Residue replacements in a nanobody designed against a Bradyrhizobium DUF4102 domain-containing protein

Target sequence: MAEGDPIRIIPHRGVDDDCGSVEVWFADGRKSVRFYWDNLVSRRLNPNTVTREQAIEKATALARAELDKLDNPE

Starting nanobody (VHH) sequence: QVQLQESGGGLVQPGGSLRLSCAASGFKVRTHIMSWVRQAPGEGREWVSGIDPLLGEIDYADSVKGRFTIARDNVKNTLYLLMDSLKSDDTAVYYCAKDKGFILTDDLSTLDSWGQGTQVTVSS

The two are predicted to dock like this:
Amino acid sequence: MAEGDPIRIIPHRGVDDDCGSVEVWFADGRKSVRFYWDNLVSRRLNPNTVTREQAIEKATALARAELDKLDNPE
Amino acid sequence: QVQLQESGGGLVQPGGSLRLSCAASGFKVRTHIMSWVRQAPGEGREWVSGIDPLLGEIDYADSVKGRFTIARDNVKNTLYLLMDSLKSDDTAVYYCAKDKGFILTDDLSTLDSWGQGTQVTVSS
């Protein structure tokens, strides 16, 4: 675990290698945000479930936005 | 504006070591994927190594695995390439580059900002 990282992205494996979630974890104790993914189209019953790449993209965009706030406080 | 400045290249004998540095401005190394890419004389560009700081992933081309180490310093906003056990095949201009994407790959097409390069020459 890298010291001084205020925000991390943590992948979680689902029931197999074709599904899981990507967690945006906050060192300050704020509740994590999770993006669920499933790469099998036939298993995407929840309309919010996306591909792994899309989940990582969403997690990265959130992490960058929150890190930008830390670098440029108002 | 994004700027990347490589340094640390030079002439070394086979088996020698070098540390390359890439000073970044206009973005934070802690938030973006970055890669080292090299180009030998008369050759195309070859992806060498990359780092995804948010997912904590690091990868290397097979040709350098076990000999090169990618690292970063978030305080200095600097990317490093530590090169050990250098061979004549490693002679090239080494570039650091920023990735516009979200997934660490060896695909150069997503690299959107490049430094000027630093020459590494390994000769006996």

The target is a DUF4102 domain-containing protein from Bradyrhizobium, possibly represented here by a single domain. The site comprises one face of a helix, from Glu53 to Asp71, and a neighbouring loop and strand, from Asp5 to Pro11. Residues are numbered sequentially along each chain, without an antibody numbering scheme. Every structure and binding outcome described here is computed rather than measured.

In the starting design, the binder's CDR1 residues Lys28, Arg30, Thr31 and His32 meet the end of the target helix that carries Arg64, Leu67 and Asp71. In CDR2, Leu54 forms a backbone-to-backbone hydrogen bond with target Ile9 and rests against Ile9 and Ala63, while Leu55 touches target Ile9, Pro11 and Ile56. In CDR3, Phe102 lies on target Glu57, Thr60 and Arg64, and Ile103 on target Ile56. Each variant carries replacements in the binder and is built from, and compared with, the best design so far, called the working design.

1. The D52N replacement is predicted to help binding. It removes a negative charge from CDR2 with little change in size, and neither Asp52 nor Asn52 makes a stable contact with the target. Elsewhere, binder Phe102 gains contact with target Ile56, and binder Leu55 loses contact with target Pro11. A neutral amide may be easier to accommodate near a site rich in acidic residues, but the contacts do not establish a cause. Asn52 is carried forward.

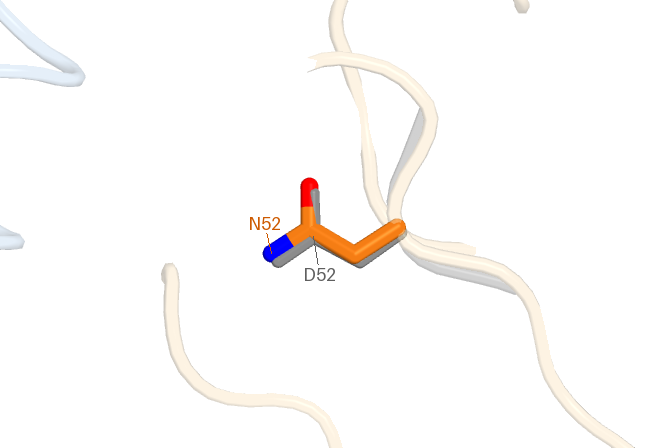
D52N is shown with the old side chain in gray and the new in orange; target residues, blue in the close-ups, are too distant to appear here. Only one of the repeated predictions is pictured each time, with dashes for its possible hydrogen bonds; only those that persist from model to model count as bonds in the text.

2. With F102I in the binder, predicted binding holds steady. In the working design, Phe102 of CDR3 lies along the target helix against Glu53, Ile56, Glu57 and Thr60, and isoleucine keeps all of these but Glu53. Target Arg64 gains packing from binder Thr31 and loses a hydrogen bond to the backbone of binder Gly101. An aliphatic side chain apparently covers this surface about as well as an aromatic ring. Phe102 is retained.

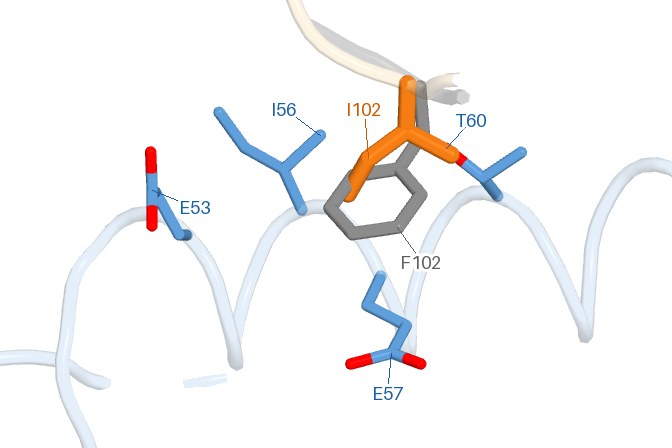
F102I is shown with target Glu53, Ile56, Glu57 and Thr60.

3. For K28Y, computed binding deteriorates relative to the working design. Lys28 in CDR1 only grazes target Asp71, whereas tyrosine packs against it. The closer contact comes at the cost of a positive charge near a carboxylate, which may matter more than the added surface. Lys28 stays.

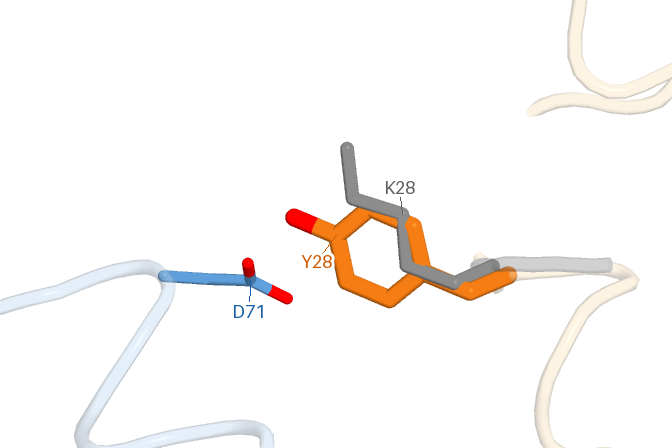
K28Y is shown with target Asp71.

4. Bearing L54N and F102N, the binder is expected to bind the target far less strongly. Leu54 previously paired with the backbone of target Ile9 and packed against Ile9 and Ala63, while binder Phe102 covered the helix from Glu53 to Thr60. The variant cannot be placed reliably on the target, so its contacts are unknown. Exchanging hydrophobic side chains for small polar amides in both CDR2 and CDR3 plausibly removes much of the nonpolar burial, although the two effects cannot be separated. Neither replacement is kept.

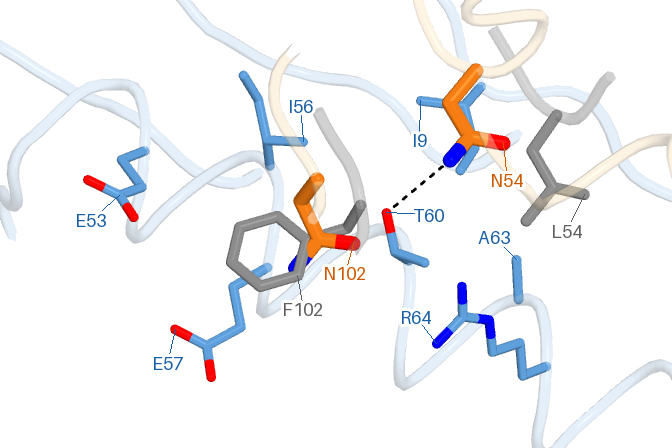
L54N and F102N are shown with target residues including Ile9, Ile56, Thr60 and Ala63.

5. H32S appears to hurt binding in the prediction. His32 in CDR1 rests against target Arg64, which the shorter serine scarcely reaches. Binder Lys28 gains packing against target Asp71, but this does not compensate. The result suggests that position 32 needs enough bulk to lie against the long arginine side chain. The working design is unchanged.

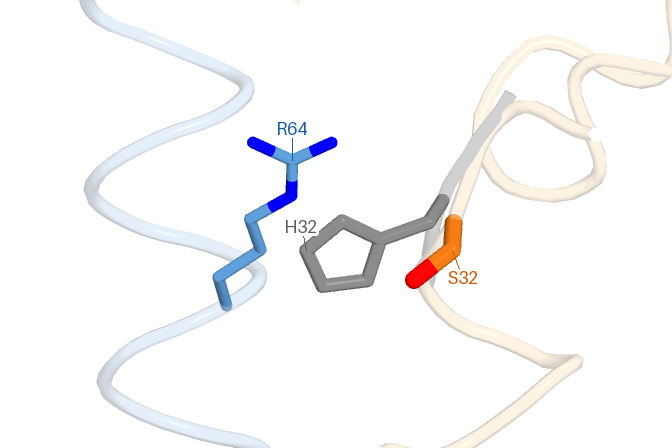
H32S is shown with target Arg64.

6. K100R probably makes no real difference to predicted affinity. The replacement preserves the positive charge at this CDR3 position, and neither lysine nor arginine holds a stable contact with the target, consistent with the neutral outcome. The working design keeps Lys100.

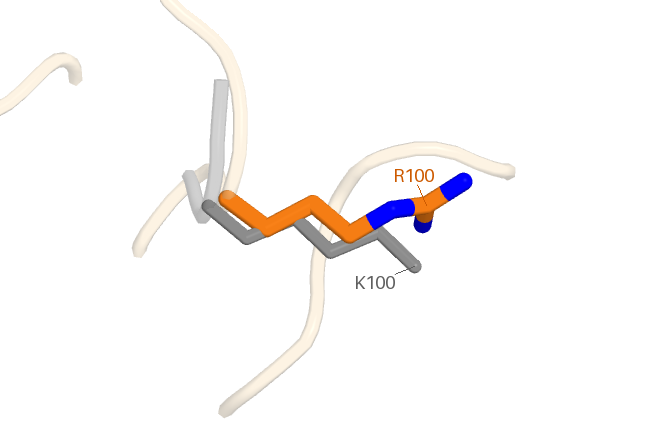
K100R is shown with no target residue near enough to be drawn.

7. The I103L replacement helps binding in the model. Both isomers pack from CDR3 against target Glu53 and Ile56. Elsewhere, binder Lys28 settles against target Asp71, and binder Leu55 regains target Pro11. Moving the side-chain branch one carbon away from the backbone may let the binder seat more comfortably, though the unchanged partners at position 103 leave this uncertain. Leu103 joins Asn52 in the working design.

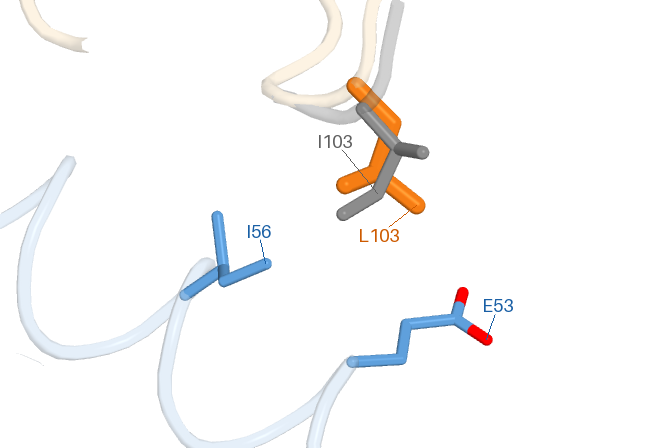
I103L is shown with target Glu53 and Ile56.

8. With T31K and L54I in the binder, predicted binding worsens greatly. In CDR1, Lys31 preserves the threonine's backbone hydrogen bond to target Arg64 and its contact with Leu67, and adds salt bridges to Asp68 and Asp71. In CDR2, Ile54 still touches target Ile9 but loses the backbone hydrogen bond to it, and contacts Arg64 in place of Ala63. Binder Leu55 also leaves target Pro11, and the framework residues Arg72 and Asn74 lose their salt bridge and hydrogen bond to target Asp5. One interpretation is that a β-branched residue at position 54 disturbs the pairing with the strand, at a cost the new salt bridges cannot repay, but Lys31 may also contribute. Both replacements are discarded.

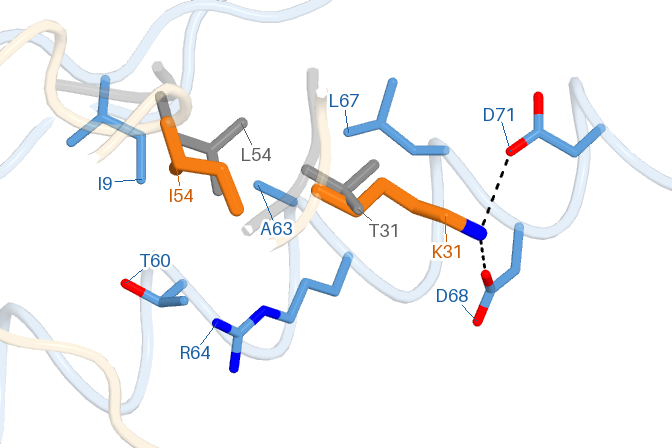
T31K and L54I are shown with target residues including Ile9, Ala63, Arg64, Leu67, Asp68 and Asp71.

9. For K28S with L54I, computed binding deteriorates sharply relative to the working design. No dependable bound arrangement emerges, so the fate of the contacts from binder Lys28 to target Asp71, and from binder Leu54 to target Ile9 and Ala63, is unknown. L54I is common to this large loss and the preceding one, which makes it the likelier cause, although neither variant isolates it. Lys28 and Leu54 are retained.

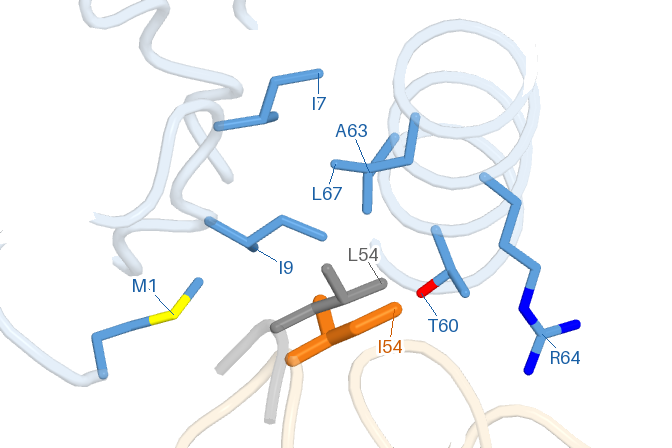
L54I is shown with target residues including Ile7, Ile9, Ala63 and Leu67.

10. Bearing K100R, now alongside Leu103, the binder is expected to bind with essentially unchanged strength. Lysine and arginine alike make only glancing contact with target Arg64. Binder Arg30 gains packing against target Pro6, without evident benefit in this variant. The working design stays as it is.

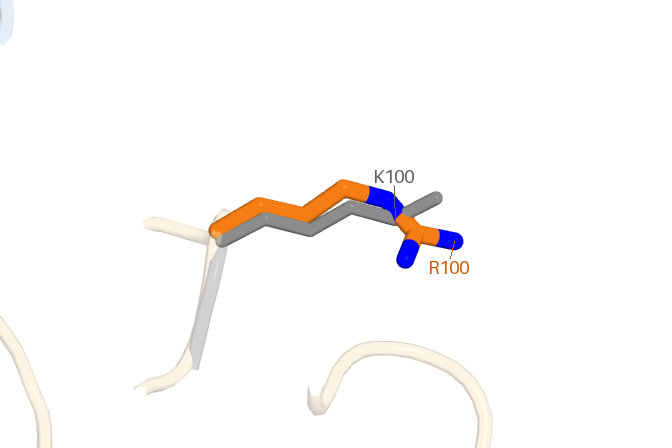
K100R is shown without target residues, none being close enough to draw.

11. K28R with T31Y appears to hurt modelled binding. Binder Arg28 forms a salt bridge with target Asp71, where lysine simply packed. Binder Tyr31 keeps the interactions with target Arg64 and Leu67, extends over Asp68 and Asp71, and hydrogen bonds to Asp71 and to the backbone of Leu67 and Asp68. Across the interface, however, binder Leu55 loses target Pro11 and binder Asn74 loses its hydrogen bond to target Asp5. As in variant 8, a larger residue at position 31 accompanies gains on the helix and losses on the strand and loop, suggesting an unfavorable shift of the binder. Neither replacement is carried forward.

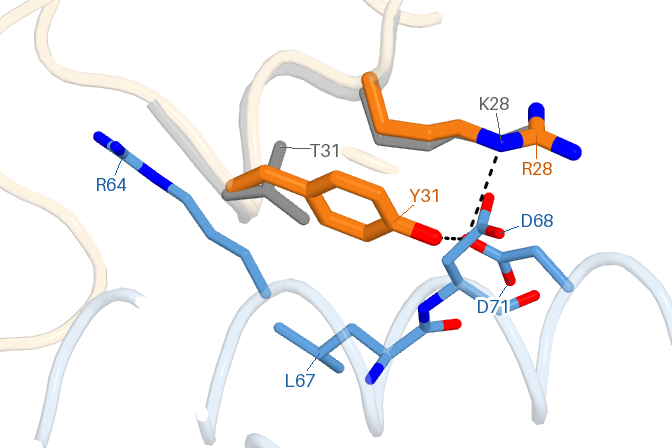
K28R and T31Y are shown with target Arg64, Leu67, Asp68 and Asp71.

12. F102Y probably brings a loss in affinity, according to the prediction. Tyrosine lies against the same target residues as phenylalanine, namely Glu53, Ile56, Glu57 and Thr60, so the contacts do not explain the decline. Possibly the added hydroxyl gives up some hydration without gaining a hydrogen bond to the target. Phe102 stays.

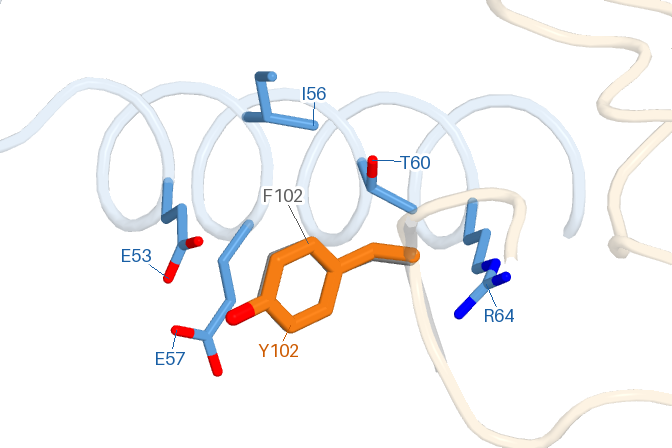
F102Y is shown with target Glu53, Ile56, Glu57, Thr60 and Arg64.

13. The combination of H32S and F102Y is predicted to hurt binding. Binder Ser32 again gives up most of the histidine's contact with target Arg64, while binder Tyr102 keeps the phenylalanine's partners on the helix. Each replacement is unfavorable alone, in variants 5 and 12, and pairing them brings no rescue. Both are set aside.

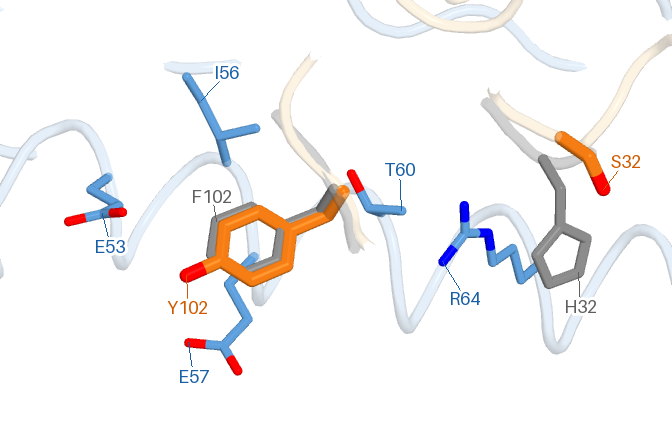
H32S and F102Y are shown with target Glu53, Ile56, Glu57, Thr60 and Arg64.

14. With H32Y and K100R in the binder, predicted binding improves. The changes converge on target Arg64. Binder Tyr32 packs against it as histidine did, the backbone of binder Arg100 hydrogen bonds to it where Lys100 made only marginal contact, and binder Thr31 now packs against it too. Because K100R alone is neutral in variant 10, the gain seems to require Tyr32, either by itself or in concert with Arg100. A broad aromatic ring is a good partner for arginine, which would fit serine doing worse than histidine and tyrosine doing better. Both replacements enter the working design.

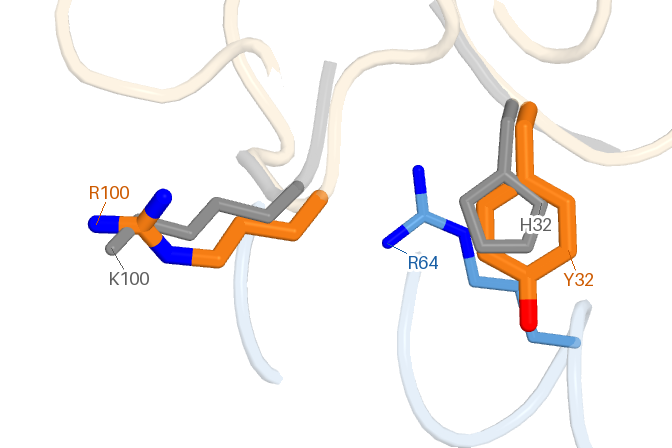
H32Y and K100R are shown with target Arg64.

15. For R30K, computed binding deteriorates relative to the working design. Arg30 in CDR1 packs against target Pro6 and Leu67 and forms a salt bridge with Asp71. Lysine preserves the salt bridge and the Leu67 contact but loses Pro6. Charge alone therefore seems insufficient here, and the flat guanidinium group may help the side chain span the target's loop and helix. Arg30 is retained.

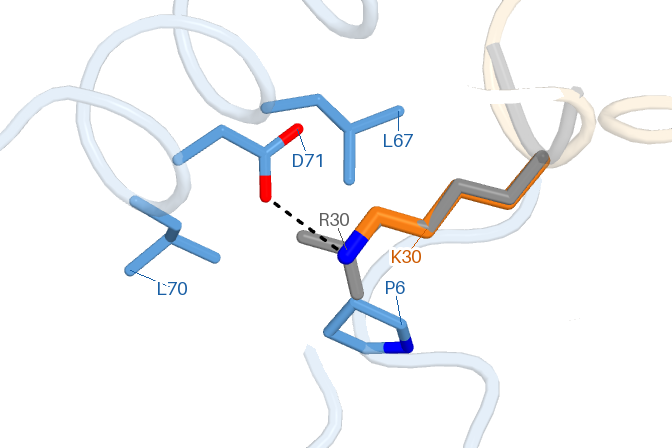
R30K is shown with target Pro6, Leu67, Leu70 and Asp71.

16. Bearing R30H, the binder is expected to bind the target about as strongly as before. Histidine keeps the packing against target Pro6 and Leu67, and a hydrogen bond to Asp71 takes the place of the salt bridge. Together with variant 15, this suggests that a planar polar group reaching Pro6 matters more than a full positive charge. The working design keeps Arg30.

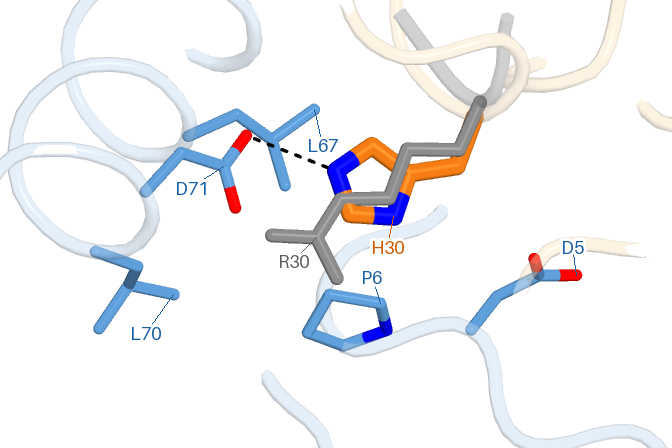
R30H is shown with target Asp5, Pro6, Leu67, Leu70 and Asp71.

17. R30S with P53E gives a large loss in predicted affinity. Binder Ser30 retains none of the arginine's contacts with target Pro6, Leu67 and Asp71. In CDR2, Pro53 lightly brushes target Asp5, whereas Glu53 finds no stable partner, and the framework residues Arg72 and Asn74 both lose their bonds to Asp5. Shortening residue 30, removing the proline's rigidity and placing a carboxylate near Asp5 could each contribute. Neither replacement is kept.

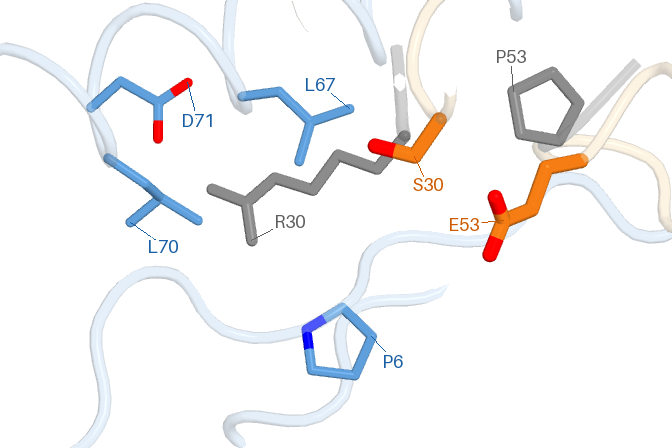
R30S and P53E are shown with target Pro6, Leu67, Leu70 and Asp71.

The best design overall is variant 14, which carries H32Y, D52N, K100R and I103L. It is predicted to bind far better than the starting design, and its interface is modelled with confidence.

Final nanobody sequence: QVQLQESGGGLVQPGGSLRLSCAASGFKVRTYIMSWVRQAPGEGREWVSGINPLLGEIDYADSVKGRFTIARDNVKNTLYLLMDSLKSDDTAVYYCAKDRGFLLTDDLSTLDSWGQGTQVTVSS

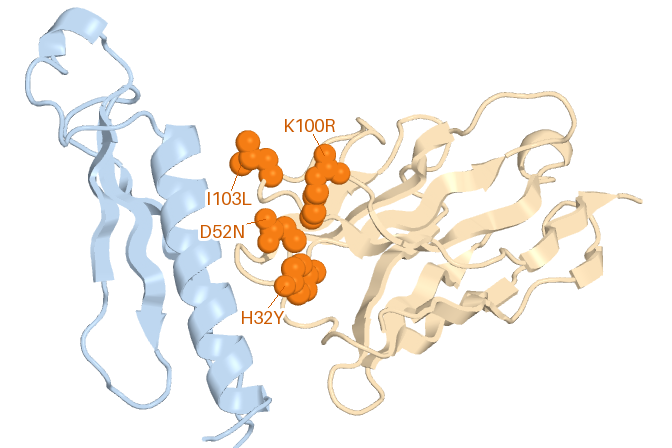
The whole final complex is shown with the target in pale blue, the binder in pale orange and the side chains that differ from the start as orange spheres.

The predictions favor a binder that holds the target's helix, strand and loop together. On the strand, they favor Leu54, backbone-paired with target Ile9, and Leu55 against target Ile9 and Pro11, with neutral Asn52 nearby in the binder. Framework Arg72 and Asn74 supply polar partners for target Asp5. The helix from Glu53 to Thr60 is best covered by nonpolar CDR3 side chains, phenylalanine or isoleucine at 102 and leucine at 103. Target Arg64 is best met by an aromatic ring at binder position 32, preferably tyrosine accompanied by Arg100, and by backbone hydrogen bonds from binder residues 31, 100 and 101. Arginine or histidine at binder position 30 links target Pro6, Leu67 and Asp71, with Lys28 and Thr31 beside it in CDR1.

The predictions disfavor tyrosine at binder positions 28 and 102, lysine at 30 and serine at 32. On the less direct evidence of paired replacements, they also disfavor asparagine or isoleucine at 54, asparagine at 102, large residues at 31, and serine at 30 with glutamate at 53. Extra salt bridges to target Asp68 and Asp71 bring no net predicted benefit where contacts with the strand and loop are lost at the same time.